Interviewer: The target is an RHS repeat protein from a Verrucomicrobiae bacterium: MKLPTIAPQYLGTGLATGLEHRFRYVARLSNNSGGQNGNSWIVTSLPYLHYSEETIDDMPAEVILMGMGGSQWEWVTGTGYVGRYGTRRRLEESGGDFRVFSPDGAVSTFVGPSADAGVRGRIASSVNASGVTTTVTYDSNQRISSEIRTDPETGNQAGLHYEFETDGVHTGRILSVEKRLVVSGVTHGVHRWAFTYHDGTDSAGSLNDLKTAEELVWDSSQYAWADAGKRYFR

The starting design is a 76-residue minibinder: MEKWLTRYLSILVYIEYVENNGLYEKFNYKDLKEDFEKVQKKAEEYKDGSKELLEEIEKQLKELKDRIDEVYEKTQ

Here is the predicted structure of the unmutated complex.
């Protein structure tokens, strides 16, 4: 099954281009205790590294990038990480963290394999060829809190801000993702996704299956969030 | 993380490589994809599965990865 894209094109700044919350249904990996966007839904807007348990020279023998079209590297003694499957990206370890160098000049930094299982391999930051930085923050429960791009010339920002259910039957599921702009030091909410999940009491879905996804767009003429579409899931 | 997960993710990257580059005929894609889909289905059923099911999944993923490595090395 192909995944829907919830990616509004309402933001006119180049800094916000491609800053989207994306998620994908993967039935073949689903189970009832599944992902942060509901069972069988994987958030795909952030890349991560997977490190093999096997090591060579105390380095992961294989490293796999999920996202960005995918890449794989193998450690070769005396050489370092060597790419497979046609990747033009390079992988380097530094200070325990791992960096992916893309051919367009971007550098992405990921938490290294020595970190706790819940955080290892997560993206921490990236810098593109123009110097635009992306910083990813996580809360005390190791859930994503924000993804923020900063323009080095102006200091303006575009970011996604996450809220999670923190107690009850939906703990760990995304409640909302809000796109915010910071322009000349002033924060503006511009787009929001809001999610609900089945509680297991109706015939339409199992506990923690995604139930609704709603898009909201800020309407400055009414000083209010306006509904931009709501989708129901079974 | 489970031992089989590395092989699983590696196979996903290989499949993306073949699909994104249109390499279907060179890489015996159809048979590999079909066999991988069977393993994906078993992995979906694993949730609270036995040690025997996990070992079977790991074995099948290793066999698929070995086949992929063999095909890939021949095309370099």
């Amino acid at each position: 099954m192909k995944l829907p894209t919830i990616a509004p094109q309402y933001l006119g700044t180049g800094l916000a281009t491609g800053l989207e919350h994306r998620f994908r249904y993967v039935a073949r990996l689903s189970n009832n205790s599944g992902g942060q966007n509901g069972n069988s839904w994987i958030v795909t807007s952030l890349p991560y590294l997977h490190y093999s348990e096997e090591t060579i020279d105390d380095m992961p023998a294989e490293v796999i990038l999920m996202g960005m079209g995918g890449s794989q590297w193998e450690w070769v003694t005396g050489t370092g990480y060597v790419g497979r499957y046609g990747t033009r990206r390079r992988l380097e370890e530094s200070g325990g963290d791992f960096r992916v160098f893309s051919p367009d000049g971007a550098v992405s930094t990921f938490v290294g394999p020595s970190a706790d299982a819940g955080v290892r391999g997560r993206i921490a930051s990236s810098v593109n060829a123009s110097g635009v930085t992306t910083t990813v923050t996580y809360d005390s429960n190791q859930r994503i809190s924000s993804e923020i791009r900063t323009d080095p010339e102006t200091g303006n920002q575009a970011g996604l801000h996450y809220e999670f259910e923190t107690d009850g039957v939906h703990t760990g599921r995304i409640l909302s993702v809000e796109k915010r702009l910071v322009v000349s030091g002033v924060t503006h909410g511009v787009h929001r996704w809001a999610f609900t999940y089945h509680d297991g009491t109706d015939s339409a879905g199992s506990l923690n299956d995604l139930k609704t996804a709603e898009e909201l767009v800020w309407d400055s003429s009414q000083y209010a969030w306006a509904d931009a579409g709501k989708r129901y899931f079974r | 993380m489970e031992k089989w997960l590395t092989r699983y993710l590696s196979i996903l990257v290989y499949i993306e490589y073949v699909e994104n580059n249109g390499l279907y005929e060179k890489f015996n894609y159809k048979d590999l994809k079909e066999d991988f889909e069977k393993v994906q289905k078993k992995a979906e059923e694993y949730k609270d599965g036995s040690k025997e099911l996990l070992e079977e999944i790991e074995k099948q993923l290793k066999e698929l990865k070995d086949r992929i490595d063999e095909v890939y090395e021949k095309t370099q």

How does it sit?

Designer: Binder helix 1 lies across the target's strands, with T6 hydrogen bonding to target H50, S10 to target Q72, and L9 resting on target H50, I64 and M66. Binder Y14 and Y17, with I68 and Y72 from helix 4, surround the target's loop residue Y85. All structures and binding outcomes here are predicted, not measured.

Interviewer: With that as the reference, what does K3E/Y8N do?

Designer: It is far inferior by the score. In helix 1, K3 has no steady partner, while Y8 touches target L29. The variant cannot be placed reliably, so contacts cannot show which mutation is responsible.

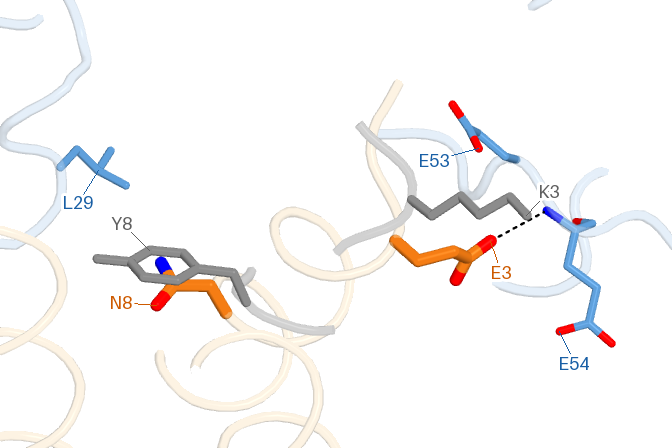
K3E/Y8N near target L29, E53 and E54, with old side chains gray, new ones orange and target residues blue. Here and below, any dashes link polar atoms that lie close in one sampled model; the description keeps to bonds found in a majority of the models.

Interviewer: What about L9M/Y72R?

Designer: Predicted binding is about the same. Methionine keeps leucine's three partners. The pose shifts, and R72 still leans on target Y85, but loses tyrosine's backbone hydrogen bond and brings positive charge near target R84.

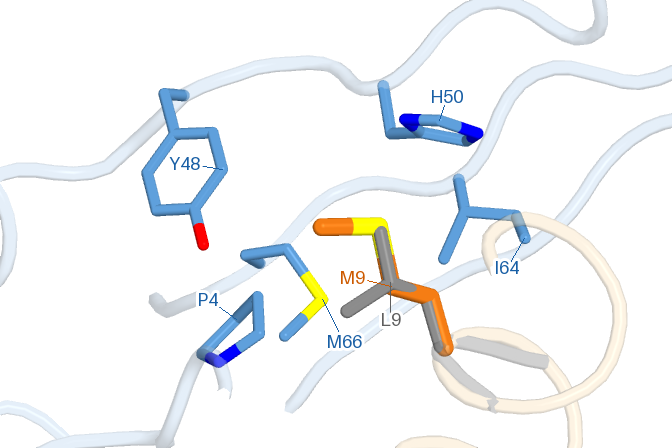
L9M near target H50, I64 and M66, with the old binder laid onto the new pose.

Interviewer: And Y14F/E44A?

Designer: This is expected to be a stronger binder and becomes the reference. F14 stays against target Y85, while A44 in helix 3 gives up target R28. Binder V13 gains target I64 and M66, so better nonpolar packing may outweigh two salt bridges lost from helix 4. Neither mutation can take sole credit.

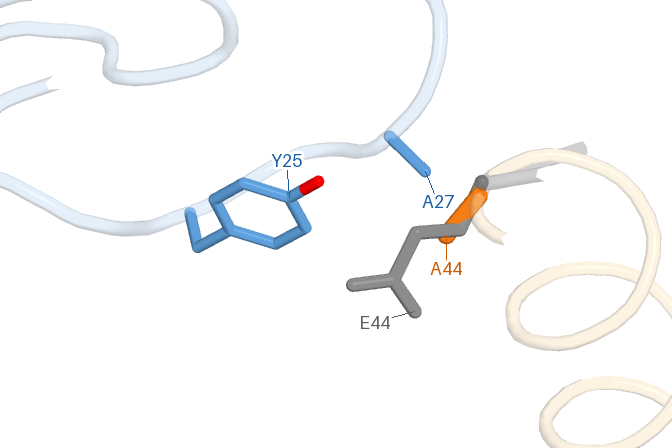
E44A near target Y25 and A27, with the old binder laid onto the new pose.

Interviewer: How does T6I/F14L fare?

Designer: It is predicted to bind far more weakly, with no dependable pose. Isoleucine cannot make threonine's hydrogen bond to target H50, and leucine offers target Y85 no aromatic ring. Either loss could matter.

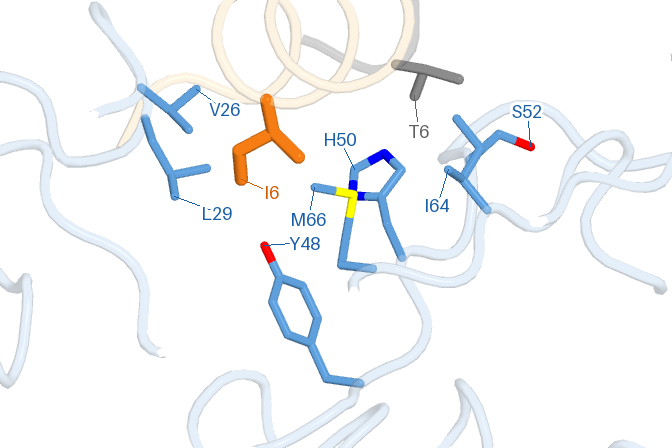
T6I near target H50, S52 and I64, with the variant laid onto the earlier pose.

Interviewer: What happens with S10N/E16Y?

Designer: It is inferior by the score. N10 keeps serine's hydrogen bonds to target Q72 and adds one to target E62. Further along helix 1, Y16 trades a salt bridge with target R24 for a glancing contact with target G69, which may be the cost.

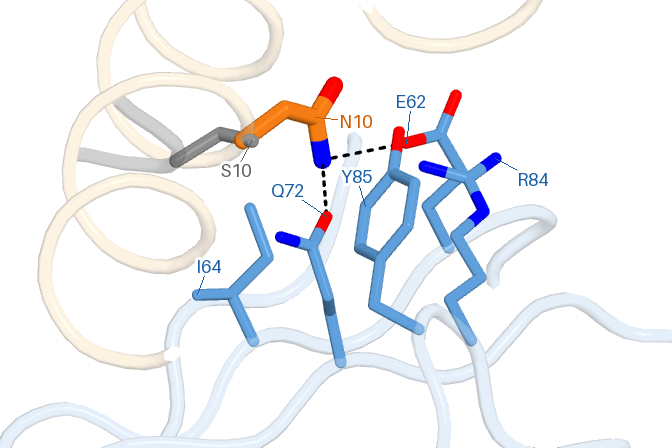
S10N near target E62, I64 and Q72.

Interviewer: And E16D/Y72N?

Designer: A much weaker binder is expected, and its placement is uncertain. Aspartate may be too short to reach target R24, and asparagine lacks the ring that Y72 lays against target Y85.

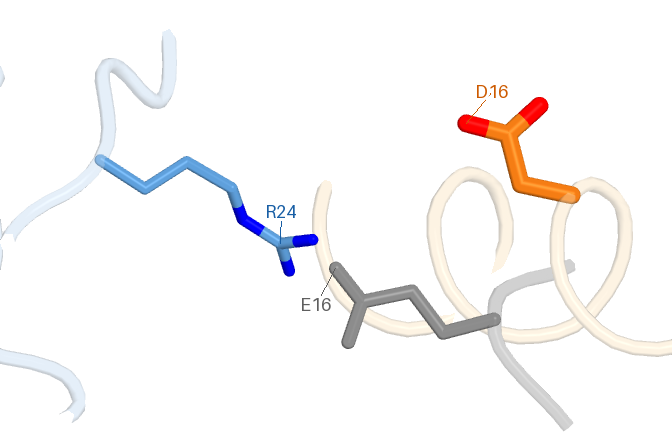
E16D near target R24, with the variant laid onto the earlier pose.

Interviewer: What does E16Q/K47G give?

Designer: The two designs are level by the score. Q16 loses the salt bridge to target R24, and binder loop position 47 has no steady contact either way. As the pose shifts, binder D69 pairs with target R84, perhaps compensating.

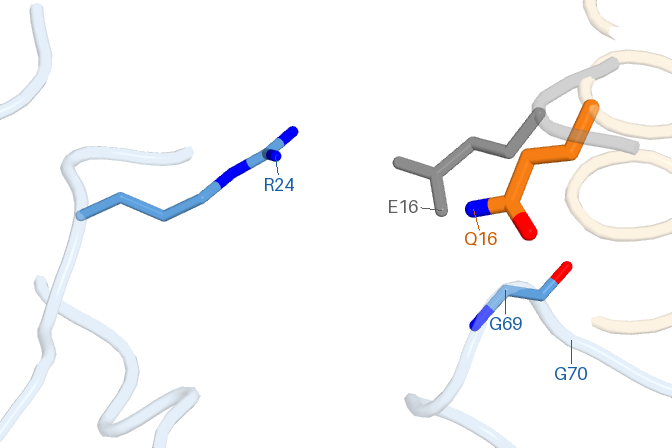
E16Q near target R24, G69 and G70.

Interviewer: How about E16Y/Y72M?

Designer: Binding is predicted to be weaker. Y16 rests on target G69 in place of the salt bridge. M72 still touches target Y85 but loses the hydrogen bond to the backbone of target G86. Packing alone may not replace these polar links.

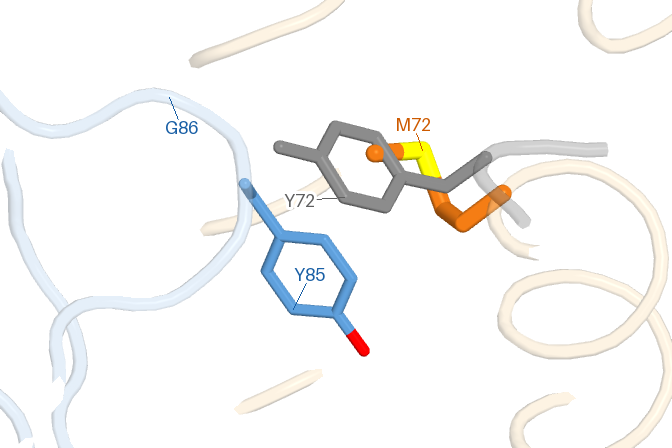
Y72M near target Y85 and G86.

Interviewer: And T6N/L9M?

Designer: Expected binding hardly changes. N6 hydrogen bonds to target E62 instead of target H50, while M9 extends its contacts to target L29, Y48 and I64. The wider packing brings no net gain in this pair.

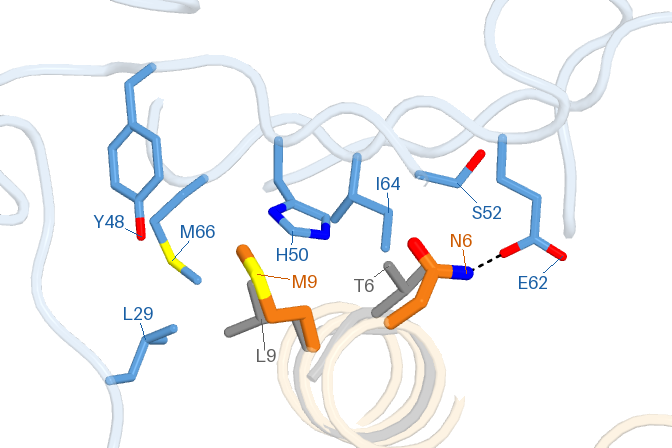
T6N/L9M near target H50, S52, E62, I64 and M66.

Interviewer: What comes of E2T/F14Y?

Designer: It is expected to be a weaker binder. Early in helix 1, T2 turns a faint contact with target E53 into a hydrogen bond, and Y14 stays on target Y85. However, binder V13 loses target I64 and M66, a plausible cause.

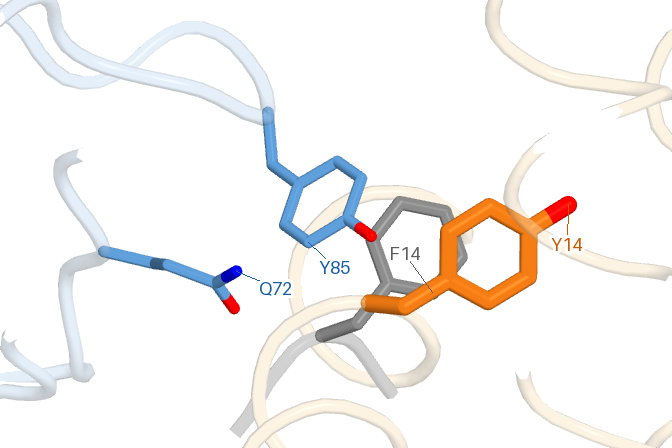
F14Y near target Q72 and Y85.

Interviewer: What about Y8F/D69P?

Designer: By the score, it is inferior. F8 keeps tyrosine's contact with target V26, but P69 loses aspartate's hydrogen bond to target Y85, and the pose moves. Proline may distort helix 4, where K65 and Y72 also lose hydrogen bonds.

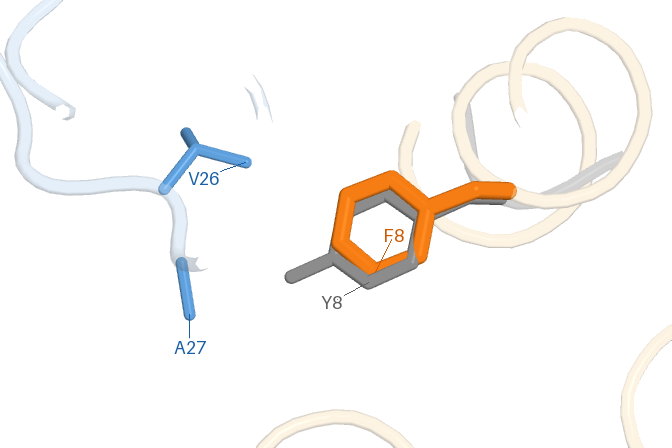
Y8F near target V26 and A27.

Interviewer: And Y8V/I68R?

Designer: This variant is predicted to bind more weakly. The small V8 only grazes target V26. R68 keeps isoleucine's contact with target Y85 and adds a hydrogen bond, but binder S10 loses a bond to target Q72 and binder V13 leaves target M66, suggesting helix 1 sits less well.

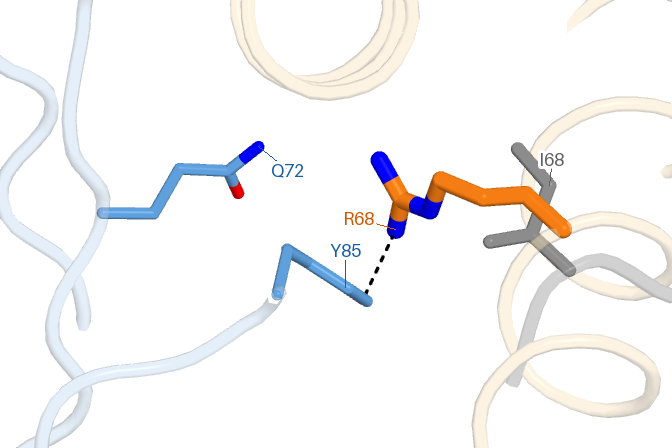
I68R near target Q72 and Y85.

Interviewer: How does Y8F/F14Y compare?

Designer: It is predicted to bind about as tightly as the reference. The rings keep their respective partners, target V26 and Y85. Unless their effects cancel, neither hydroxyl matters much here, which points toward proline as the problem in Y8F/D69P.

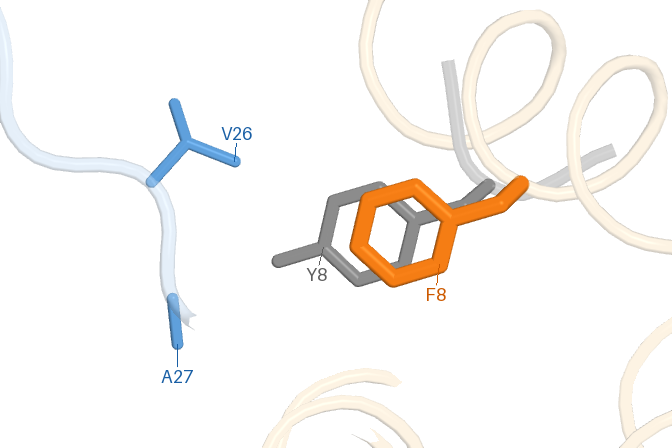
Y8F beside target V26 and A27.

Interviewer: What does L9N/A44E do?

Designer: It is predicted to bind more tightly and becomes the reference. Where leucine simply rests on target H50, N9 hydrogen bonds to it, while touching target I64 and M66. The pose shifts: the restored E44 and binder Y8 meet target L3, and binder W4 meets target M1, although E16 loses its salt bridge. The new bond and the hold on the target's N-terminus may both contribute.

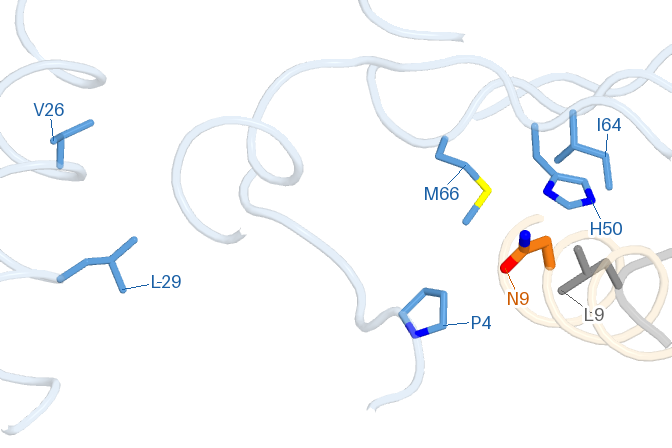
L9N near target H50, I64 and M66.

Interviewer: And T6H/F14Y?

Designer: It is far inferior by the score. H6 keeps a hydrogen bond to target H50 and adds one to target E62, while Y14 remains on target Y85. Yet the binder moves, losing N9's hydrogen bond and contacts with target M1 and L3. The bulkier histidine may displace helix 1.

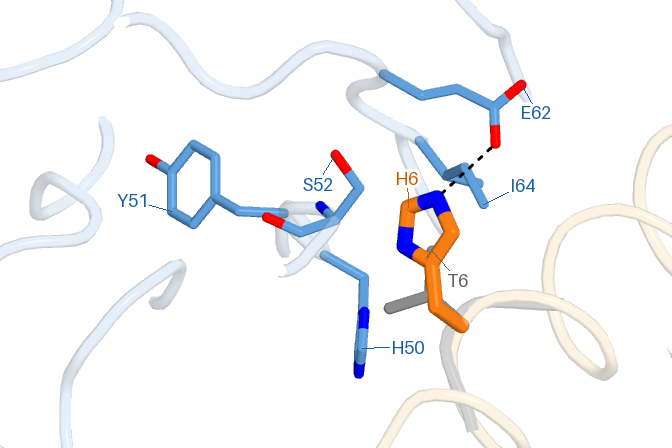
T6H near target H50, S52 and E62, with the old binder laid onto the new pose.

Interviewer: What about K65E/Y72L?

Designer: Far weaker binding is predicted, and no reliable pose emerges. In the reference, K65 hydrogen bonds to target Y85, and Y72 to target G86. Leucine cannot make the latter bond, and glutamate might be repelled by target E62.

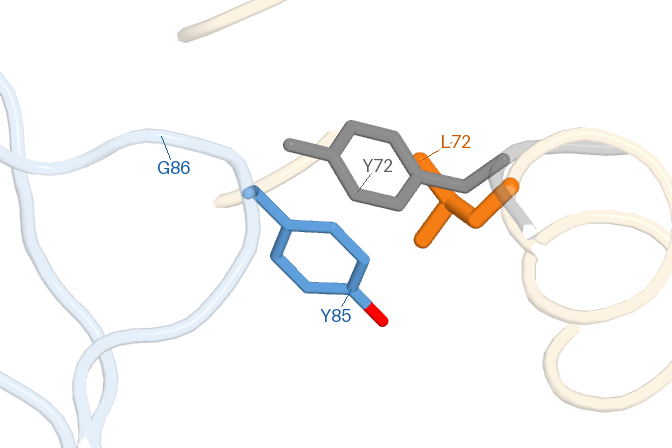
Y72L near target Y85 and G86, with the variant laid onto the earlier pose.

Interviewer: And N9Q/E16D?

Designer: It is expected to be a much weaker binder. The longer glutamine keeps target I64 and M66 but loses the hydrogen bond to target H50. The shorter aspartate loses E16's contacts with target Q9 and G69. The pose shifts and T6's bond to target H50 also goes, suggesting that reach matters even when chemistry is conserved.

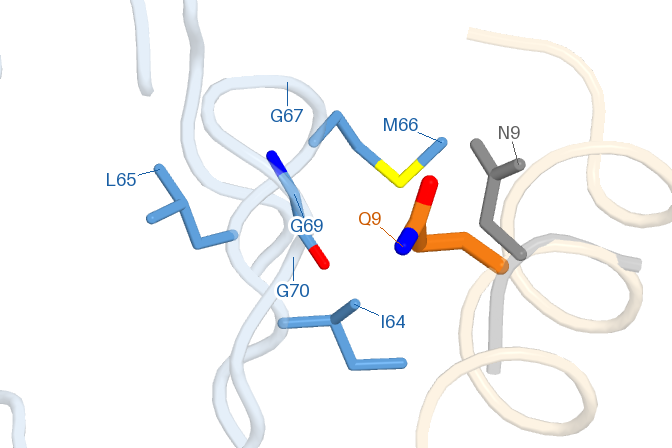
N9Q near target I64, M66 and G70, with the old binder laid onto the new pose.

Interviewer: Which design is best overall?

Designer: The reference from the L9N/A44E trial. It differs from the start only by L9N/Y14F and is far superior by the score: MEKWLTRYNSILVFIEYVENNGLYEKFNYKDLKEDFEKVQKKAEEYKDGSKELLEEIEKQLKELKDRIDEVYEKTQ

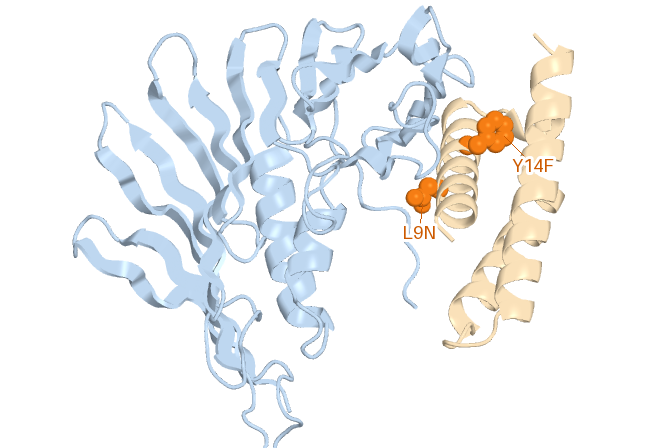
The final complex, with the target pale blue, the binder pale orange and side chains that differ from the start as orange spheres.

Interviewer: So what does this target want from a binder?

Designer: Along helix 1, the predictions favor compact hydrogen bonding side chains: T6 and N9 for target H50, and S10 for target Q72. Nonpolar V13 covers target I64 and M66, aromatic W4 and Y8 hold the target's N-terminus, and E16 reaches target Q9. Around target Y85, they favor a ring at binder position 14, with K65, I68, D69 and Y72 from helix 4.

Because the mutations come in pairs, the warnings are tentative. The predictions disfavor isoleucine or histidine at binder position 6, small residues at 8, aspartate or tyrosine at 16, and proline in helix 4. At 72, arginine is the only replacement tried that appears tolerated. Above all, they favor keeping helix 1 seated over adding contacts at a single residue.